# Holding a Charged Helical Surface: A Nanobody on a DIP1984 Family Protein

How does a small protein grip a surface built from helices, where acids, bases, amides and greasy side chains sit side by side? Each charge needs a partner, or at least no rival, and each greasy patch needs a side chain that fits. The target is a DIP1984 family protein from Corynebacterium, perhaps one domain of it. The binder is a nanobody, a single antibody domain that reaches out with three loops, CDR1 to CDR3. The structures and the outcomes here are all computed, not measured, so real binding remains unknown.

Target sequence: MKLAEALYERADLQRRLSMLSVRIKELAQVQEGDTPPEDPEKLLLEYGKLNRRLEALVAKINKVNATSLFDKSRTITDILALRDRLKRDFDLYNELADAAARQTVRWTRSEVKLEATVSVEKLREKANEIAKELRAVDVRVQELNWQIECD

Starting nanobody: QVQLQESGGGSVQAGGSLTLSCAASGYTNNDYNIGWFRQAPGKENEGVAAIIIYTGTTTYADSVKGRFTISRDNAKDTVYLRMNSLKPEDTAIYYCASGGFFNDSSGEFAYWGQGTQVTVSS

Modelled complex:
């Protein structure tokens, strides 16, 4: 299957395990004399089967990410680290621009007007450049996810 | 707390169109993704489409490419799945979910919708 399909299956297995976990815990006790509507031991067996499938799939995905090239020198795992750095830089530049642009006036005896110490416009420009790089990375990773085989 | 709620399901003739909505509330930033899944009777769930909210990047399963479009409205915190040229095999319960859909995710889908039925008759 393709790596993109493996990512979809991983998400589905996690959902099914989460839902089963809730159902099983709801069956932990019943009123004396009542029968639970579902057999918790059968649900535990199902949970175990799905959890082993998830373990195997996560291991395959991690290997594929670590060994598949994004470009001439960097793996998908390397690019995920770059992507995380770009997100942190983007957030900081925008948050700093937001902080520098805020107008806060309090009617107190010690309140003074505040001035920006940085160029809001230049920070927004830098953030926009980073956003373009992030989009290019995400587009290319999604293309690769549909090309790369994940056993 | 994050909550996801689907709407827009219903019945339609083959060749018709529907638009599903996923209302996402409780997020404090745009660093998440939304995926659509579907489960047909007697079949396993399959991923349909996803969007990275942070960048607006989209991806589609091969079975729906060219027919379905995922998009987003930041002002309403809503993700849409526009489904065109519907076929009987598109009949399923459609779910939205957050997280876990892309490589950079830890694979944790912390939040899921209840599902909405889509029925496509011949």
């Amino acid at each position: 299957m393709k790596l993109a399909e493996a990512l979809y299956e991983r998400a589905d297995l996690q959902r099914r395990l989460s839902m089963l976990s809730v159902r099983i815990k709801e069956l932990a006790q019943v009123q004396e004399g009542d029968t639970p509507p579902e057999d918790p031991e059968k649900l535990l067996l199902e949970y175990g089967k799905l959890n082993r499938r998830l373990e195997a799939l996560v291991a395959k995905i991690n290997k594929v990410n670590a060994t598949s090239l994004f470009d001439k020198s960097r793996t998908i795992t390397d690019i995920l680290a770059l992507r995380d750095r770009l997100k942190r830089d983007f957030d900081l530049y925008n948050e700093l621009a937001d902080a520098a642009a805020r107008q806060t006036v309090r009617w107190t005896r010690s309140e003074v007007k505040l001035e920006a110490t940085v160029s809001v416009e230049k920070l927004r420009e830098k953030a926009n450049e980073i956003a373009k790089e992030l989009r290019a990375v995400d587009v290319r990773v999604q293309e690769l996810n549909w090309q790369i085989e994940c056993d | 707390q994050v909550q996801l709620q689907e709407s827009g399901g219903g019945s339609v003739q083959a060749g018709g169109s529907l638009t599903l909505s996923c209302a996402a509330s409780g997020y404090t930033n745009n660093d998440y993704n939304i995926g659509w899944f579907r489960q047909a009777p007697g079949k396993e769930n399959e991923g349909v489409a996803a969007i990275i909210i942070y960048t607006g990047t989209t991806t589609y399963a091969d079975s729906v490419k060219g027919r379905f479009t995922i998009s987003r409205d930041n002002a309403k915190d809503t993700v849409y799945l526009r489904m065109n040229s519907l076929k009987p095999e598109d009949t399923a319960i459609y779910y939205c979910a957050s997280g876990g859909f892309f490589n950079d995710s830890s694979g944790e889908f912390a939040y899921w919708g209840q599902g909405t039925q889509v029925t496509v008759s011949s």

Numbering simply runs along each chain as shown, not by an antibody scheme. "The parent" is the best design so far, and each trial is compared with it.

## CDR3 over the helices

Q: Trial 1 makes the replacement N103Y. In the parent, the binder's N103 hydrogen-bonds to the target's N65 and N145 and packs against I76 and L80. Can a tyrosine take over?

A: The replacement is a much poorer predicted binder, and the parent stays. The model finds no dependable placement for Y103. Tyrosine is far larger than asparagine, so it probably does not fit among these four residues.

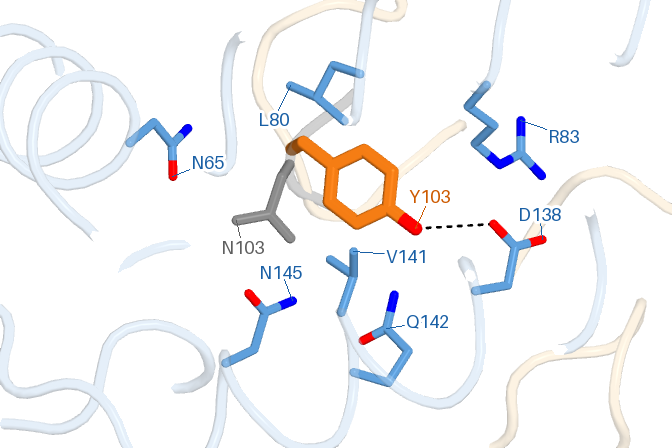
Close-up of N103Y, with the old side chain gray, the new one orange and target residues, including N65, L80 and N145, blue. These views use one predicted model apiece and draw its polar contacts as dashes; the text follows the consensus of the predictions, so the two can differ.

Q: Trial 2 makes the replacement G107N, also in CDR3. G107 only grazes the target's R10 and Q14. Does a polar side chain help here?

A: Predicted binding is improved, and N107 is carried forward. The contacts do not say why: N107 makes no lasting contact with the target, and the backbone hydrogen bond from the binder's Y60 to the target's W146 disappears.

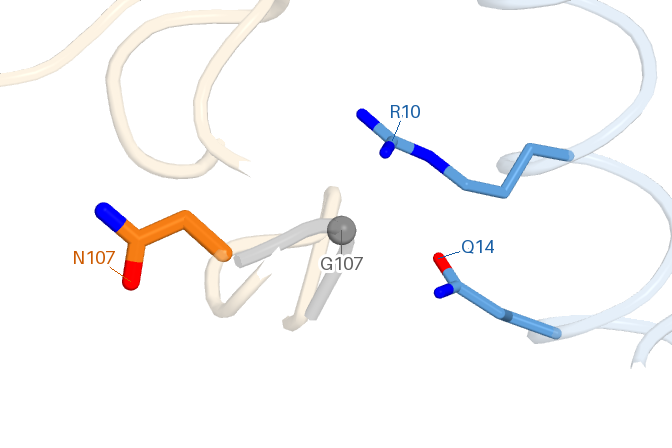
Close-up of G107N, with the target's R10 and Q14.

## CDR2 along the far helix

Q: Trial 3 makes the replacement T59A. The binder's T59 packs on the target's Q142 and hydrogen-bonds to W146. What if the side chain shrinks to a methyl group?

A: The modelled interaction gets much weaker, so T59 stays. No reliable pose emerges for A59. Alanine's side chain cannot form a hydrogen bond, and losing the one to W146 is a likely cause.

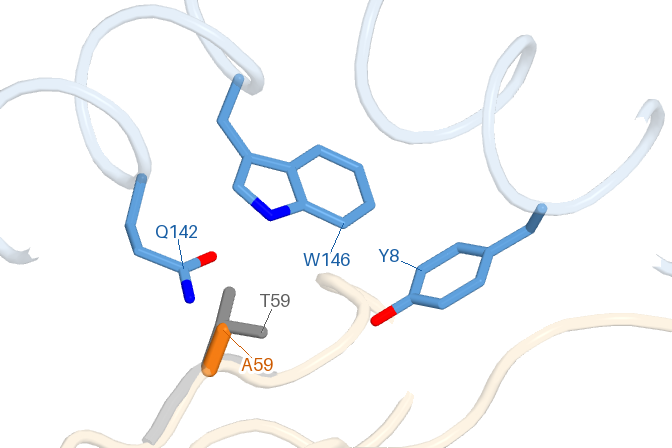
Close-up of T59A, laid onto the earlier design's pose, with the target's Y8, Q142 and W146.

Q: Trial 4 joins two replacements, Y54L/F109Y. In CDR2, Y54 packs on the target's K87, F90 and L134 and hydrogen-bonds to D91. In CDR3, F109 packs on A11. What does the pair do?

A: This is a better predicted binder, and both replacements are carried forward. L54 keeps only the packing on K87. Y109 still packs on A11, and its backbone gains a hydrogen bond to Q14. That gain may help, but the trial cannot divide the credit between the two.

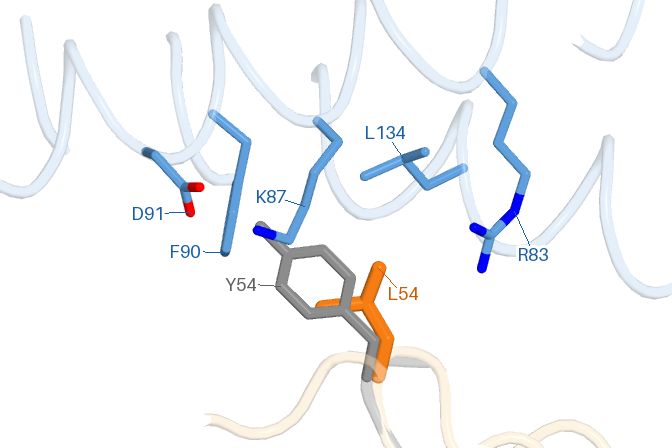
Close-up of Y54L, with target residues including K87, F90, D91 and L134.

Q: Trial 5 makes the replacement L54D, which puts an acid where the parent's leucine packs on the target's K87. Does a salt bridge form?

A: None does, and predicted binding is sharply reduced; L54 stays. D54 has no stable contact with the target. Elsewhere the binder's N45 loses its hydrogen bond to D12, T55 its packing on D138, and W112 its packing on A11. A short, charged side chain probably cannot replace leucine's greasy contact.

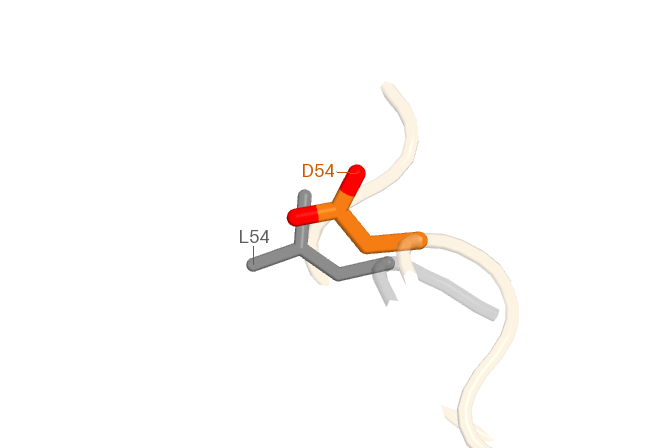
Close-up of L54D, with the old binder laid onto the new pose; no target residue is close enough to be drawn.

Q: Trial 6 joins T57S/N107G. The binder's T57 packs on the target's D138 and V139, while the backbone of N107 hydrogen-bonds to Q14. The second replacement restores the starting glycine. How does the pair fare?

A: It is a much poorer predicted binder, and the parent keeps T57 and N107. S57 swaps its packing for a hydrogen bond to Q142, and G107 merely brushes Q14. Serine lacks threonine's methyl group, which may explain the lost packing, but the two effects cannot be separated.

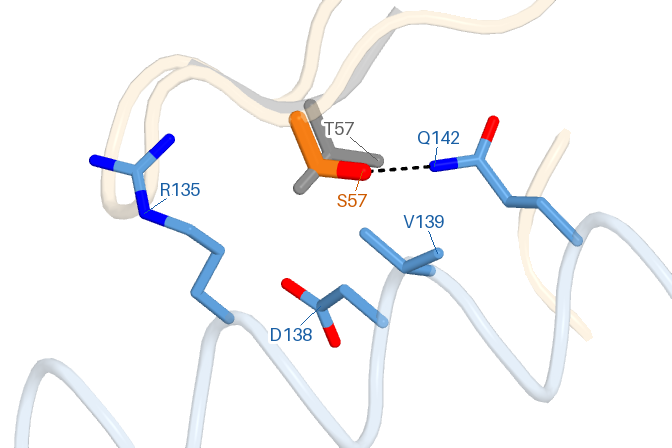
Close-up of T57S, with the target's R135, D138, V139 and Q142.

## CDR3 and its neighbors

Q: Trial 7 makes the replacement F102W. The backbone of the binder's F102 hydrogen-bonds to the target's R10. Does a larger aromatic ring add grip?

A: It adds contacts, yet the modelled interaction becomes far weaker, and F102 stays. W102 keeps the bond to R10 and packs on D138, V141 and Q142, but the neighboring F101 loses its packing on L80 and V141. The bulkier ring probably crowds F101 out.

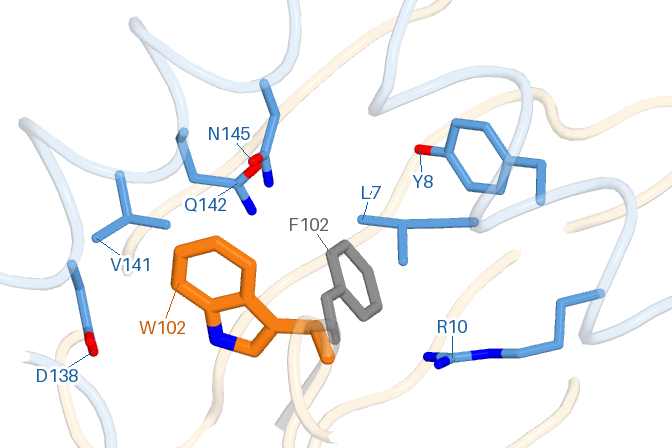
Close-up of F102W, with target residues including R10, D138, V141 and Q142.

Q: Trial 8 joins T55I/Y109R. T55 packs on the target's L134, R135 and D138, with a hydrogen bond to D138 and one from its backbone to R135. Y109 packs on A11, and its backbone bonds to Q14. Can both be exchanged?

A: Predicted binding falls steeply, so both stay as they were. Neither new residue gets a trustworthy placement. Isoleucine cannot keep the side-chain hydrogen bond to D138, a plausible factor, though the arginine may be as much to blame.

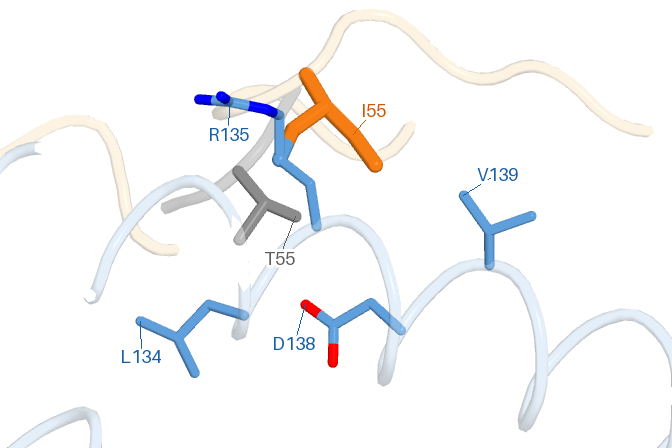
Close-up of T55I, with the target's L134, R135, D138 and V139.

Q: Trial 9 joins F101M/D104N. The binder's F101 packs on the target's L80, R83 and V141, and the backbone of D104 hydrogen-bonds to R10. Do these milder side chains serve?

A: Here too the design is a much poorer predicted binder, and the parent is kept. M101 packs on Y8 instead, N104 just grazes L80, and N103 loses its contacts with N65, I76 and N145. Methionine lacks the aromatic ring, which may matter, but D104N could share the blame.

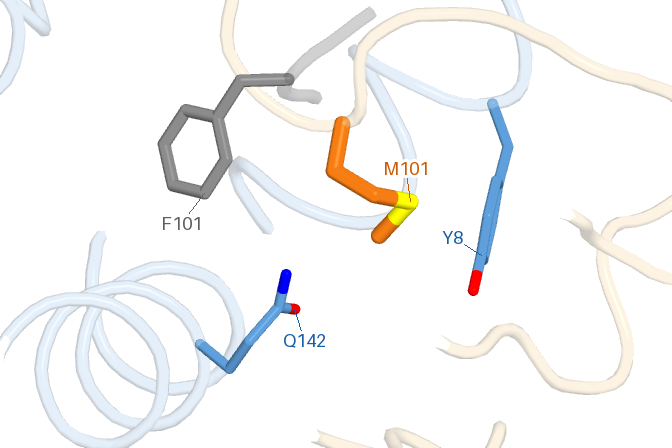
Close-up of F101M, with the old binder laid onto the new pose and the target's Y8 and Q142.

Q: Trial 10 makes the replacement E108Y. The binder's E108 packs on the target's Q14. Would an aromatic ring pack better?

A: The predicted interaction is greatly weakened, and E108 stays. Y108 hardly meets Q14, and the binder's D104 now sits close to the target's D84, acid against acid. That repulsion is a likely part of the cost.

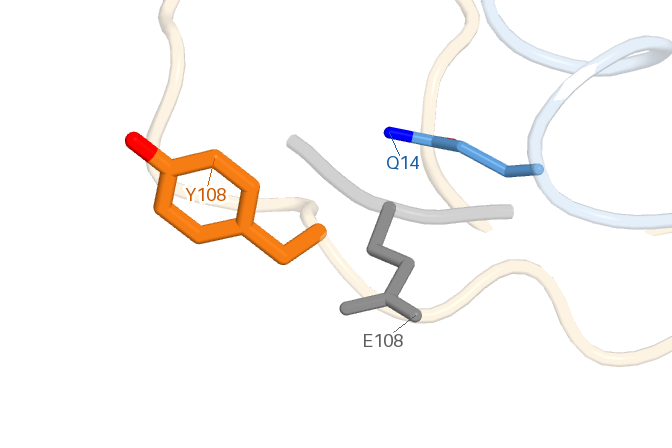
Close-up of E108Y, with the target's Q14.

Q: Trial 11 makes the replacement S105P. The binder's S105 hydrogen-bonds to the target's N62, and its backbone bonds to R10. What happens when proline takes its place?

A: The result is a better predicted binder, and P105 is carried forward, although both hydrogen bonds are gone and only light touches on R10, N62 and L80 remain. Contacts do not explain the gain. Proline stiffens a backbone, so a steadier loop is one possibility.

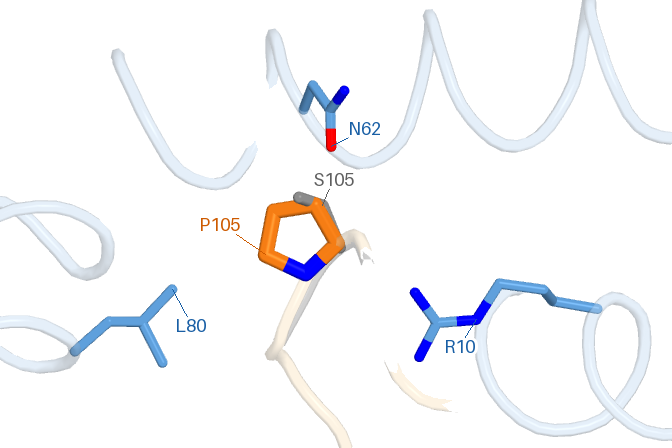
Close-up of S105P, with the target's R10, N62 and L80.

## Between D138 and the L80–V141 patch

Q: Trial 12 makes the replacement T55V. T55 packs on the target's L134, R135 and D138 and hydrogen-bonds to D138. Valine has nearly the same shape but no hydroxyl. Is shape enough?

A: Apparently not: predicted binding is severely reduced, and T55 stays. The model cannot settle on a pose for V55. With size almost matched, the missing hydrogen bond to D138 is the likeliest cause.

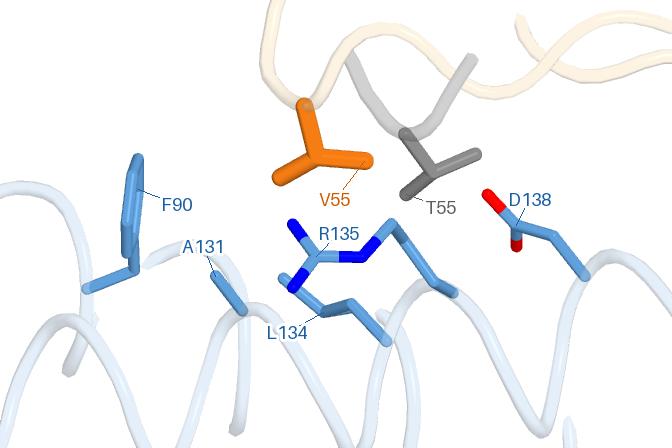
Close-up of T55V, with target residues including L134, R135 and D138.

Q: Trial 13 makes the replacement I52L. The binder's I52 packs on the target's D138 and Q142. Does the branching of this greasy side chain matter?

A: Hardly; predicted binding is about unchanged, and the parent keeps I52. L52 packs on the same two residues, as expected for side chains of equal size and greasiness. The binder's D31 moves its salt bridge from K87 to R83, exchanging one base for another.

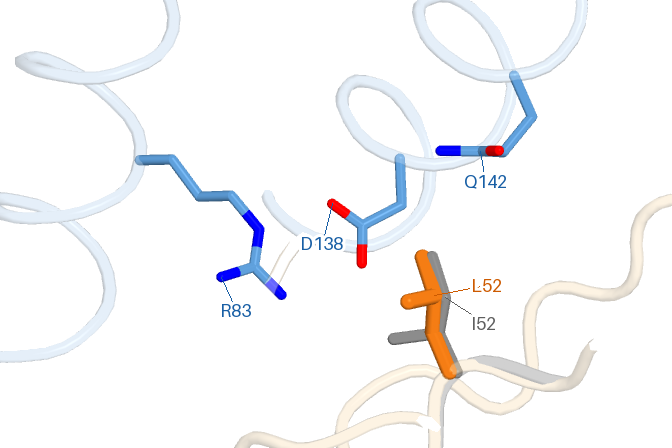
Close-up of I52L, with the target's R83, D138 and Q142.

Q: Trial 14 joins T55E/F101D, placing two acids where T55 meets the target's L134, R135 and D138 and F101 packs on L80, R83 and V141. Can the bases nearby hold them?

A: The pair is a far poorer predicted binder, and the parent stands. The nanobody docks differently, with E55 packing on V139 and D101 touching nothing consistently. Repulsion between E55 and D138 may contribute, but neither replacement is isolated.

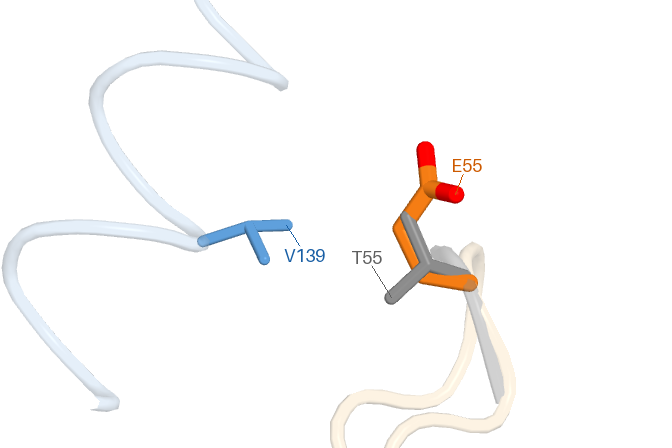
Close-up of T55E, with the old binder laid onto the new pose and the target's V139.

Q: Trial 15 makes the replacement F101K alone. F101 still packs on the target's L80, R83 and V141. Can a long, basic side chain do that job?

A: No; the modelled interaction weakens greatly, and F101 stays. The pose shifts, K101 finds no steady partner, I52 loses its packing on Q142, and N103 loses a hydrogen bond to N65. A charged lysine is probably a poor substitute for a greasy ring beside L80 and V141.

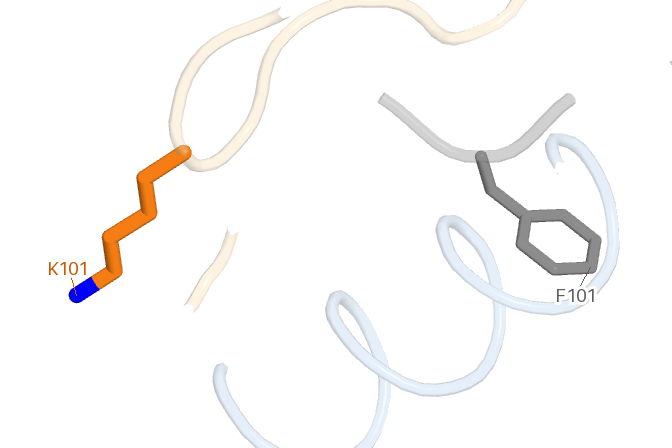
Close-up of F101K, with the old binder laid onto the new pose; no target residue is close enough to be drawn.

Q: Trial 16 makes the replacement P105T. The parent's P105 lightly touches the target's R10, N62 and L80. Is a polar side chain preferable?

A: This is a poorer predicted binder, so P105 stays. T105 packs on N62, more contact than proline makes, so contacts again fail to explain the result. A looser loop would fit.

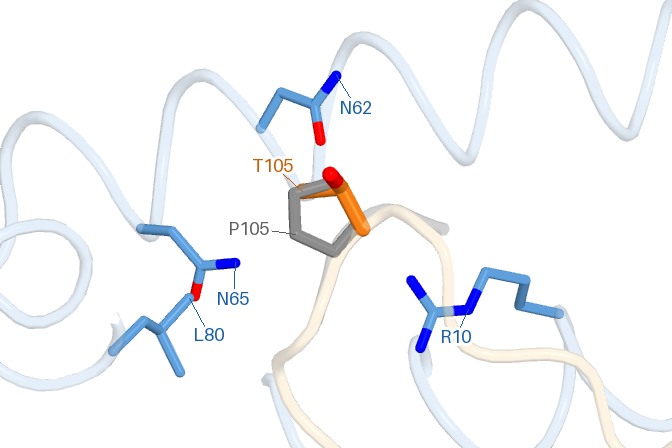
Close-up of P105T, with the target's R10, N62, N65 and L80.

Q: Trial 17 joins T57K/F101G. T57 packs on the target's D138 and V139, and F101 on L80, R83 and V141. What do a longer base and a bare glycine do?

A: Predicted binding drops severely, and the parent is kept. Neither residue is placed with any certainty. Glycine has no side chain to fill F101's place, a likely cause, but T57K may add to the loss.

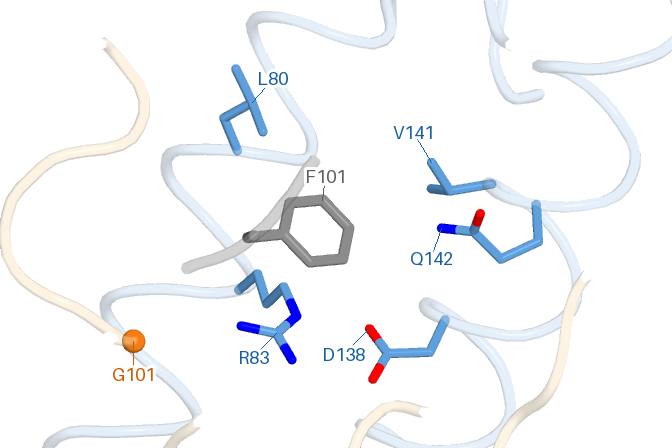
Close-up of F101G, laid onto the earlier design's pose, with target residues including L80, R83 and V141.

## The whole interface

The best design is therefore the parent that emerged from trial 11. It carries G107N, Y54L, F109Y and S105P, and it is a far better predicted binder than the starting nanobody.

Best design: QVQLQESGGGSVQAGGSLTLSCAASGYTNNDYNIGWFRQAPGKENEGVAAIIILTGTTTYADSVKGRFTISRDNAKDTVYLRMNSLKPEDTAIYYCASGGFFNDPSNEYAYWGQGTQVTVSS

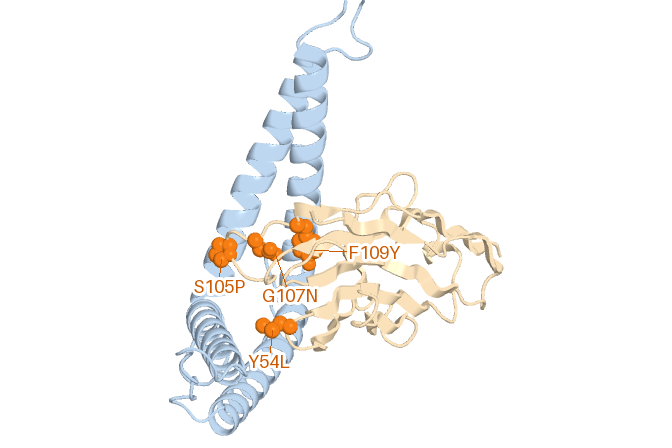
The whole final complex, with the target pale blue, the binder pale orange and the side chains that differ from the start shown as orange spheres.

What does this target want from a binder? The predictions favor a small side chain with a hydroxyl at position 55, beside the target's D138; valine alone fails there, and isoleucine and glutamate fail in pairs. Threonine at 59, near Q142 and W146, also looks important. At 57 threonine is favored, with more doubt, because both alternatives came with a partner.

In CDR3, F101 belongs against L80, R83 and V141. Lysine alone fails there, and methionine, aspartate and glycine fail in company. N103 suits its amide neighbors N65 and N145, F102 is best not enlarged to tryptophan, and E108 is best not exchanged for tyrosine. Proline is favored over serine and threonine at 105, perhaps for the loop's sake. Asparagine at 107 is favored over glycine, for reasons the contacts leave open.

Position 52 accepts isoleucine or leucine. Position 54 favors leucine over aspartate, while its advantage over tyrosine is tied to F109Y. Above all, the predictions advise against oversized rings in the tight parts of CDR3, charges in place of greasy contacts, and the loss of a hydrogen bond to D138.